Engineer: The surface this binder covers is a largely hydrophobic helix and the neighbouring strands and loops of a response regulator from Oceanospirillales.

The target is MSTKAESCVFLLENDKDIMDSVNQLCEEQGEVDLHCFSSWEELQTSLTNRSPRCLILSQENSSQSMVKRITDITRTYATIPVIVLGLQQDLMGAVASIQAGAIDYIEKPSFAGRLAQHIAALAS

The starting binder, a 64-residue minibinder, is SRRRRELERQGFQVFRQFLEDRAEALAEARRAGAEALRRARRYYSRRLDPLYRYFRRRLEEADQ

Modelled complex:
């Protein structure tokens, strides 16, 4: 065990307001570092080098690419919990995300309360 | 349509309750071990499938 997982969270998101909101939640916990990625490829590369406590995937369009991404992560990194920040009123996409292995689907933009609960659980 | 939006809102309420029940059960199963966790995940995956099919059908009907 030459490296140990740090208390860090990976976020896939392009919207700076959302990134800032998630970062504020992490700072409020005080022991959780946030690493933001705007590209799926960069996030995947970083997963080969670091092991986050949680992966937050923000959805920007239809759910099809999200489901594939969740499936790929859960197949390769079975122990990393995946949370989706998803589109409002996309019931079928939300269900498909959970079927693919996500532990939660939280509708944007009002995600802060529920996400804070997940982040707090990480700080144990 | 108004009917479609109402169905989605209702479906999401049912889905949210399902997720809460699932989260509690998985937390307990994780403490019990890997086999228990796999069993609980399979159980909830099977229970999610009829919910998905039901709402998919209802939404398709609302779109015609």
């Amino acid at each position: 065990m030459s490296t140990k997982a740090e208390s860090c969270v990976f976020l896939l998101e392009n919207d700076k307001d959302i990134m800032d909101s998630v970062n504020q939640l992490c700072e409020e916990q005080g022991e959780v570092d946030l690493h933001c990625f705007s590209s799926w490829e960069e996030l995947q590369t970083s997963l080969t080098n670091r092991s986050p406590r949680c992966l937050i995937l923000s959805q920007e369009n239809s759910s099809q690419s999200m489901v594939k991404r969740i499936t790929d992560i859960t197949r390769t990194y079975a122990t990393i919990p995946v949370i989706v920040l998803g589109l409002q009123q996309d019931l079928m996409g939300a269900v498909a995300s959970i079927q693919a292995g996500a532990i939660d689907y939280i509708e944007k933009p009002s995600f802060a309360g529920r996400l804070a609960q997940h982040i707090a659980a990480l700080a144990s | 349509s108004r009917r479609r939006r109402e169905l989605e809102r209702q479906g999401f309420q049912v889905f949210r309750q399902f997720l809460e029940d699932r989260a509690e059960a998985l937390a307990e199963a994780r403490r019990a071990g890997a086999e228990a966790l796999r069993r609980a995940r399979r159980y909830y995956s099977r229970r999610l499938d009829p919910l998905y099919r039901y709402f998919r059908r209802r939404l398709e009907e609302a779109d015609q």

How do they meet?

Analyst: The binder lays two helices against the target's L91, M92, A94, V95 and I98, with the charged D104, E107 and R114 to one side. All structures and outcomes here are computed, not measured. Each trial is compared with the parent, the best design so far.

Engineer: What happens with F15->N, in the binder's first helix?

Analyst: It is predicted to bind far worse. F15 rests on the target's L91, A94, V95 and I98, and with asparagine no reliable pose emerges. A small polar amide is probably a poor match for that nonpolar patch.

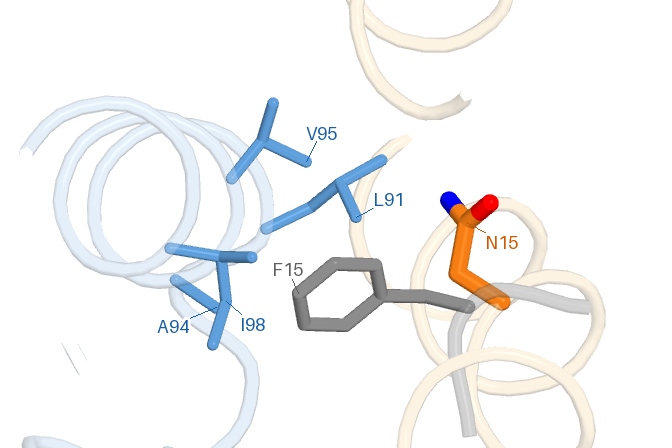
The binder's F15->N beside target L91, A94, V95 and I98, with the old side chain gray, the new one orange and target residues blue. Each close-up shows one of several predicted models, with close polar atoms joined by dashes; the text counts only contacts that most of the models share.

Engineer: And L19->E, a turn further along?

Analyst: Predicted affinity decreases. L19 lies against the target's I98, while the glutamate variant has no dependable placement. Trading a hydrophobic contact for a charge, near the target's acidic D104, may be the cost.

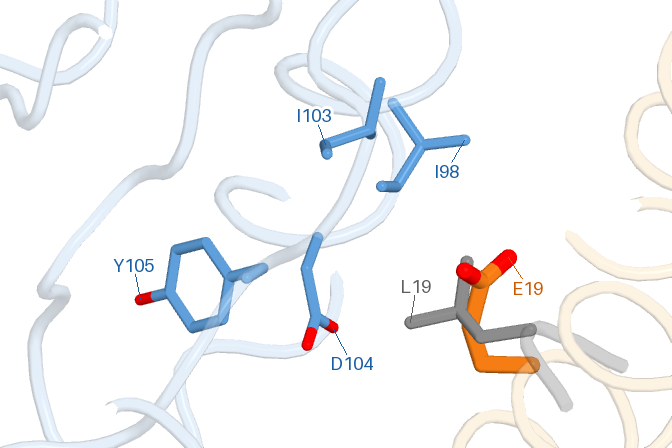
L19->E with target I98, I103, D104 and Y105.

Engineer: What about R56->A, in the second helix?

Analyst: The modelled interface is about as good as before. Arginine and alanine both touch the target's M92, so the long chain and its charge seem dispensable. The parent stays.

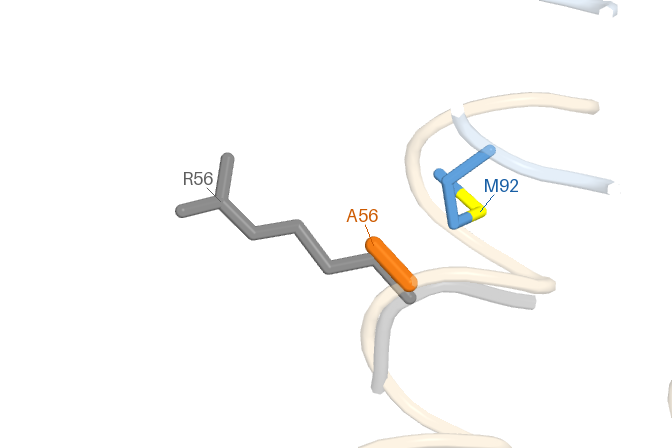
R56->A beside target M92.

Engineer: How does Y52->L fare, on that same helix?

Analyst: The variant is predicted to bind worse. The tyrosine covers the target's M92 and V95, but with leucine the binder's position becomes uncertain. Being hydrophobic is apparently not enough here, though without a pose the cause is unclear.

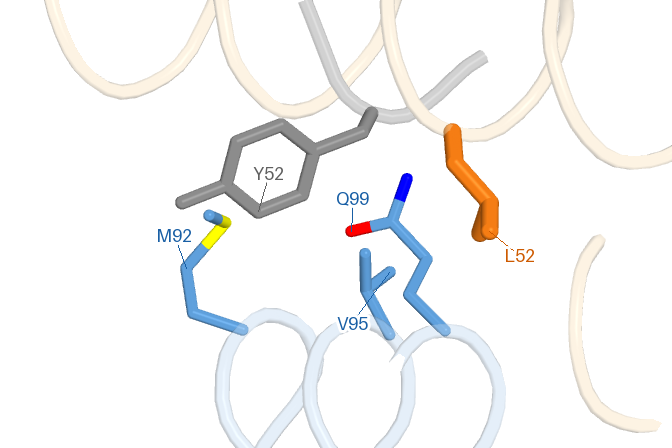
Y52->L with target M92, V95 and Q99.

Engineer: Back in the first helix, what does E8->P do?

Analyst: Predicted affinity drops sharply. E8 only grazes the target's Q89 and L91, yet the proline variant finds no convincing pose. Proline lacks the backbone NH that a helix uses for hydrogen bonding, so it may distort this stretch of the binder.

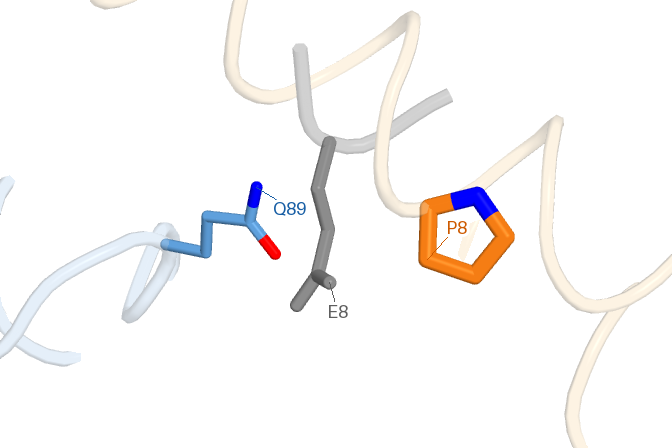
E8->P near target Q89.

Engineer: What does F15->E give?

Analyst: The modelled interface deteriorates badly. No trustworthy pose replaces the ring's fit against the target's L91, A94, V95 and I98. Burying a carboxylate there would strip away its water without offering a partner, a likely reason for the loss.

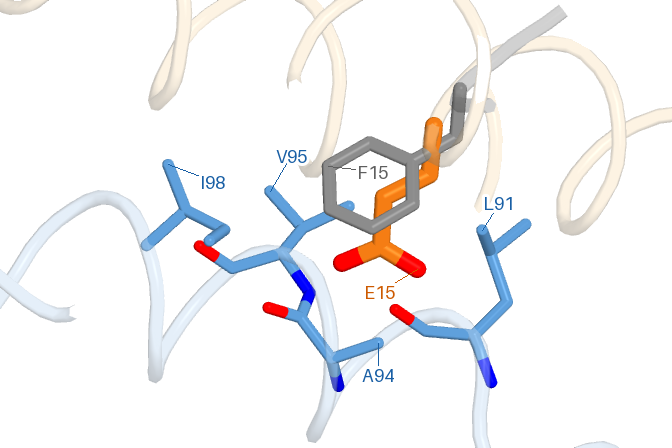
F15->E, laid onto the parent's pose, with target L91, A94, V95 and I98.

Engineer: And F15->I?

Analyst: This is predicted to bind worse. Isoleucine keeps the target's L91 and V95 but loses A94 and I98, while the binder's F12 picks up the target's Q89. The chemistry matches the patch, so shape may be at fault: isoleucine branches right beside the backbone, which restricts its fit in a helix.

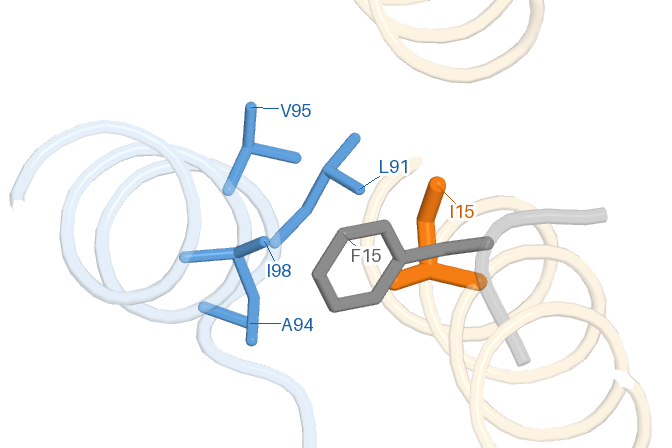
F15->I against target L91, A94, V95 and I98.

Engineer: Does D49->E, in the second helix, change anything?

Analyst: Predicted affinity holds about level. Either acid merely brushes the target's Q99, so the extra methylene seems to find nothing useful. The mutation is not kept.

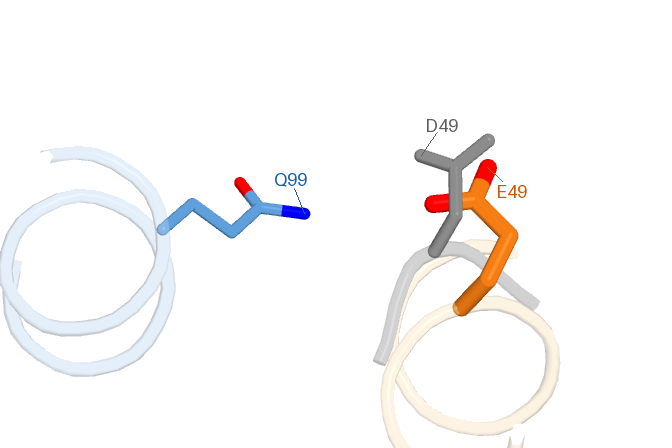
D49->E near target Q99.

Engineer: What about E8->D?

Analyst: Predicted affinity falls. The glutamate's light touch on the target's Q89 and L91 gives way to an uncertain pose. Such slight contacts explain little, but aspartate has a shorter reach and favors helices less, and either could matter.

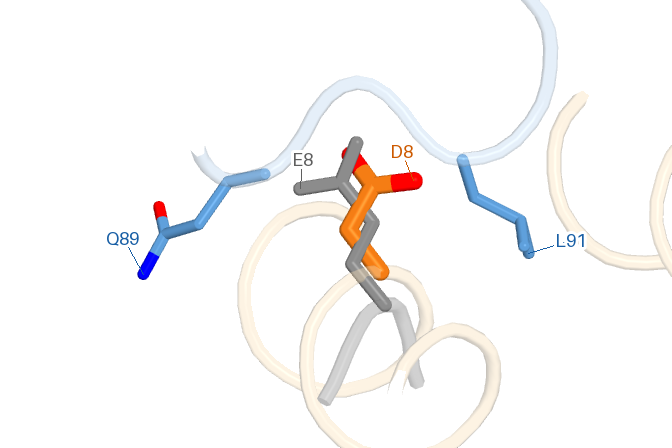
E8->D with target Q89 and L91.

Engineer: And R5->N, near the start of the first helix?

Analyst: It is predicted to bind about as well as the parent, which stays. Both side chains only skim the target's Q89, suggesting that the positive charge adds little at this edge.

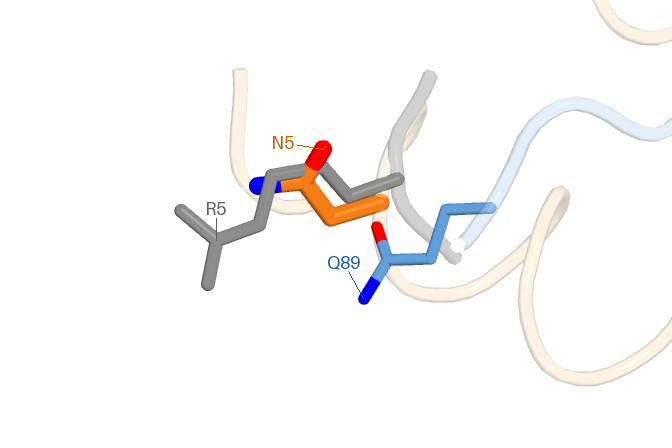
R5->N near target Q89.

Engineer: Where does F15->A leave things?

Analyst: The modelled interface deteriorates, and the pose is no longer reliable. A lone methyl group probably leaves the target's L91, A94, V95 and I98 poorly covered. The predicted loss is smaller than with asparagine or glutamate, consistent with a gap costing less than a buried polar group.

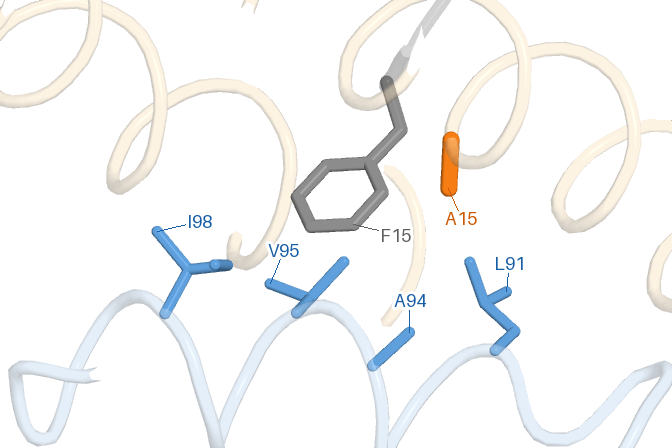
F15->A with target L91, A94, V95 and I98.

Engineer: What comes of L48->M, in the second helix?

Analyst: Predicted affinity decreases. Methionine meets the same target residues as leucine, V95, I98 and Q99, and the binder's R16 even gains a salt bridge to the target's E107. The contacts don't explain the loss, though a more flexible chain may cost more to hold in place.

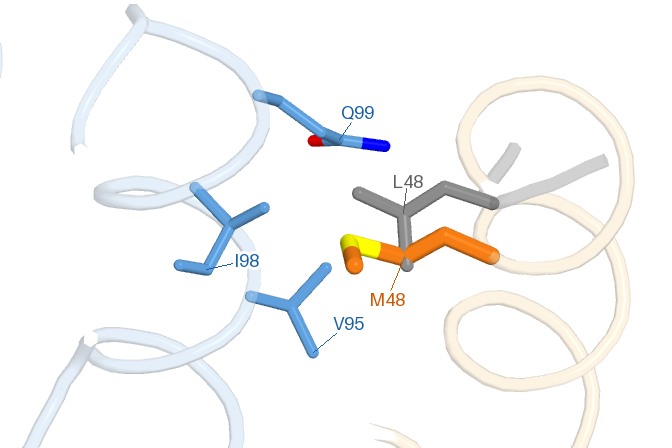
L48->M against target V95, I98 and Q99.

Engineer: How about R5->G?

Analyst: Predicted binding is essentially unchanged. The faint contact with the target's Q89 disappears, and the binder's R16 pairs with the target's E107. Position 5 seems to need no side chain, but the mutation is not carried forward.

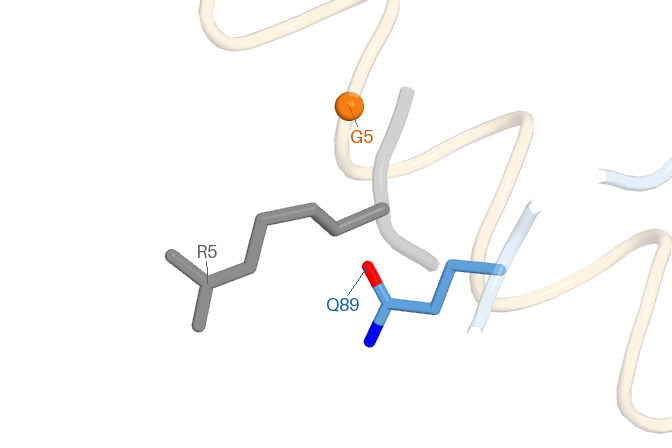
R5->G near target Q89.

Engineer: What does F15->L do?

Analyst: It is predicted to bind far better, and becomes the parent. Leucine keeps the target's A94 and V95 while giving up L91 and I98. Meanwhile the binder's F12 gains the target's D90, and its L19 gains the target's D104. Perhaps a smaller hydrophobic group lets the helix settle more snugly. Leucine has more bulk than alanine and branches further out than isoleucine, which may be why it alone helps.

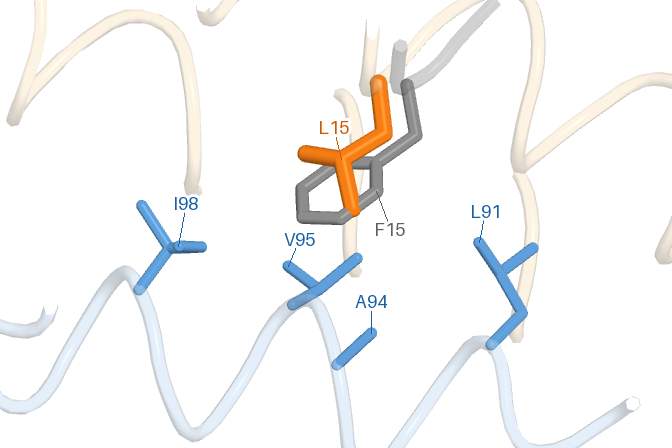
F15->L against target L91, A94, V95 and I98.

Engineer: On that parent, what about R56->G?

Analyst: The modelled interface neither improves nor deteriorates appreciably, so arginine stays. Contact with the target's M92 dwindles to almost nothing. As with alanine, this suggests that the side chain contributes little.

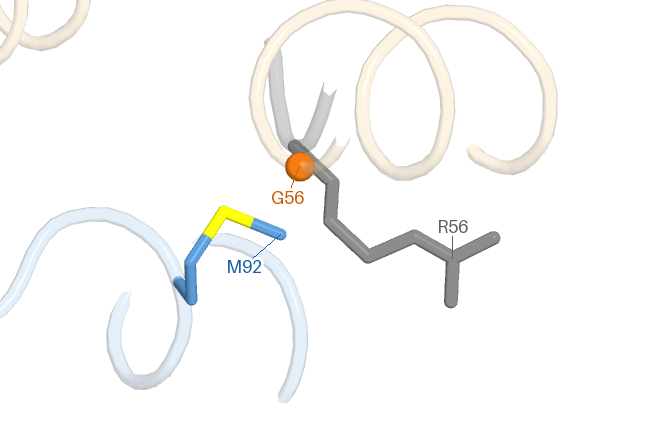
R56->G beside target M92.

Engineer: And E20->D, in the first helix?

Analyst: Predicted affinity increases, and the mutation joins the parent. The glutamate hardly reaches the target's R114, whereas aspartate forms a salt bridge with it. The binder's F55 also gains contact with the target's V95. The charge is the same, so the shorter chain probably presents it at a better angle.

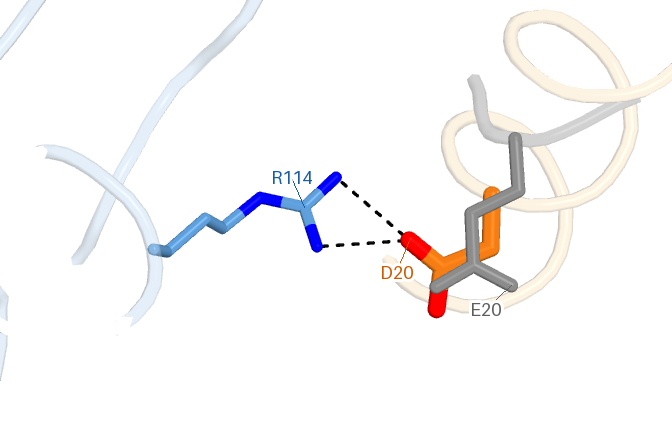
E20->D beside target R114.

Engineer: What happens with Y52->N?

Analyst: It is predicted to bind much like the parent, and is not kept. Tyrosine now touches the target's M92, V95 and Q99, and asparagine retains V95 and Q99. The ring therefore seems inessential here. The contacts don't show why leucine fares worse, and that trial has a different parent.

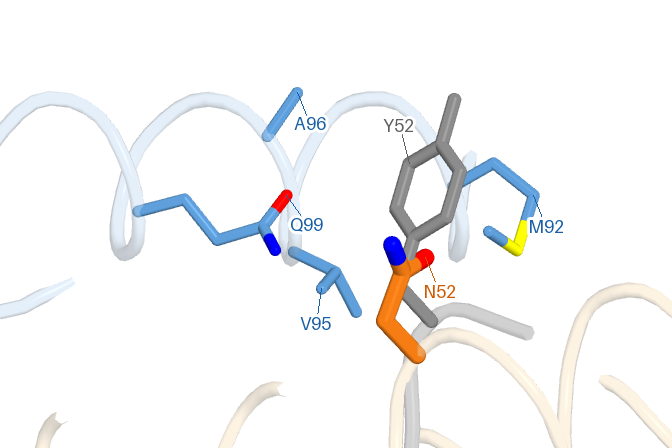
Y52->N with target M92, V95, A96 and Q99.

Engineer: What about R16->H, in the first helix?

Analyst: The modelled interface improves greatly, making this the new parent. Arginine has a salt bridge with the target's E107 but sits close to the target's R114, also positive. Histidine gives up the bridge, still rests against R114 and hydrogen-bonds to the backbone of the target's Y105. Being mostly neutral, it plausibly relieves the repulsion.

Other contacts shift too, and may share in the gain. The binder's E8 and R30 gain hydrogen bonds to the target backbone at L91 and T79 respectively, and its L15 trades the target's A94 for L91. The binder's R22 loses its bond to the backbone of the target's I103, and its Y52 leaves the target's Q99.

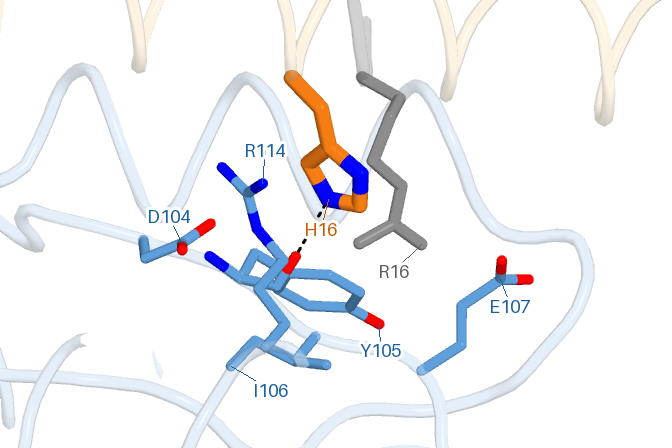
R16->H with target D104, Y105, I106, E107 and R114.

Engineer: And E8->Q?

Analyst: Predicted affinity barely moves, so glutamate stays. E8 now lies against the target's Q89 and L91 and hydrogen-bonds to the L91 backbone. Glutamine keeps that bond and the Q89 contact, and adds a bond to the Q89 backbone, though it no longer packs against L91. Together with aspartate and proline, this suggests that reach and helix compatibility matter more than charge.

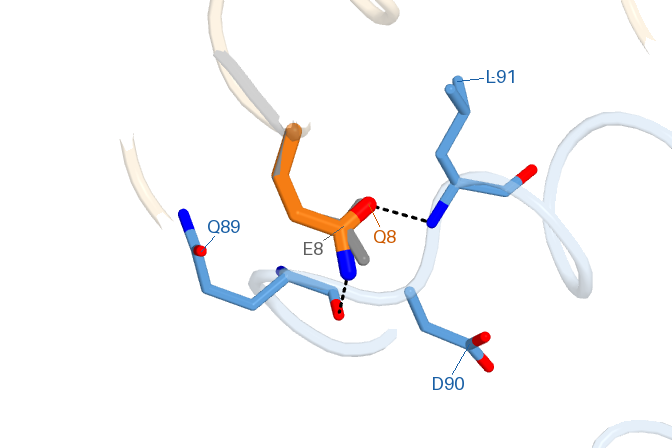
E8->Q with target Q89, D90 and L91.

Engineer: Which design comes out best overall?

Analyst: The one carrying F15->L, E20->D and R16->H. It is predicted to bind far better than the start, with a confidently modelled interface.

Its sequence is SRRRRELERQGFQVLHQFLDDRAEALAEARRAGAEALRRARRYYSRRLDPLYRYFRRRLEEADQ

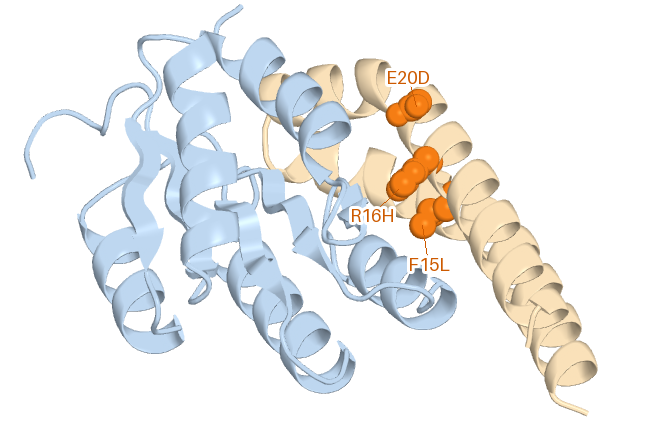
The final complex, with the target pale blue, the binder pale orange and the side chains that differ from the start as orange spheres.

Engineer: So what does this target want from a binder?

Analyst: The predictions favor hydrophobic side chains of the right shape over the target's L91, V95 and I98. That means leucine at binder position 15, and keeping the leucines at 19 and 48. The binder's F12, F55 and L59 also pack against the target, though no trial tests them.

Around the target's R114, they favor histidine at binder position 16 and aspartate at 20. Binder position 8 suits a long polar side chain, glutamate or glutamine, that can reach the target's backbone. Binder positions 5 and 56 look tolerant, 49 takes either acid, and 52 accepts tyrosine or asparagine.

In the binder, the predictions argue against polar, tiny or beta-branched residues at 15, glutamate at 19, methionine at 48, leucine at 52, proline or aspartate at 8, and a positive charge crowding the target's R114.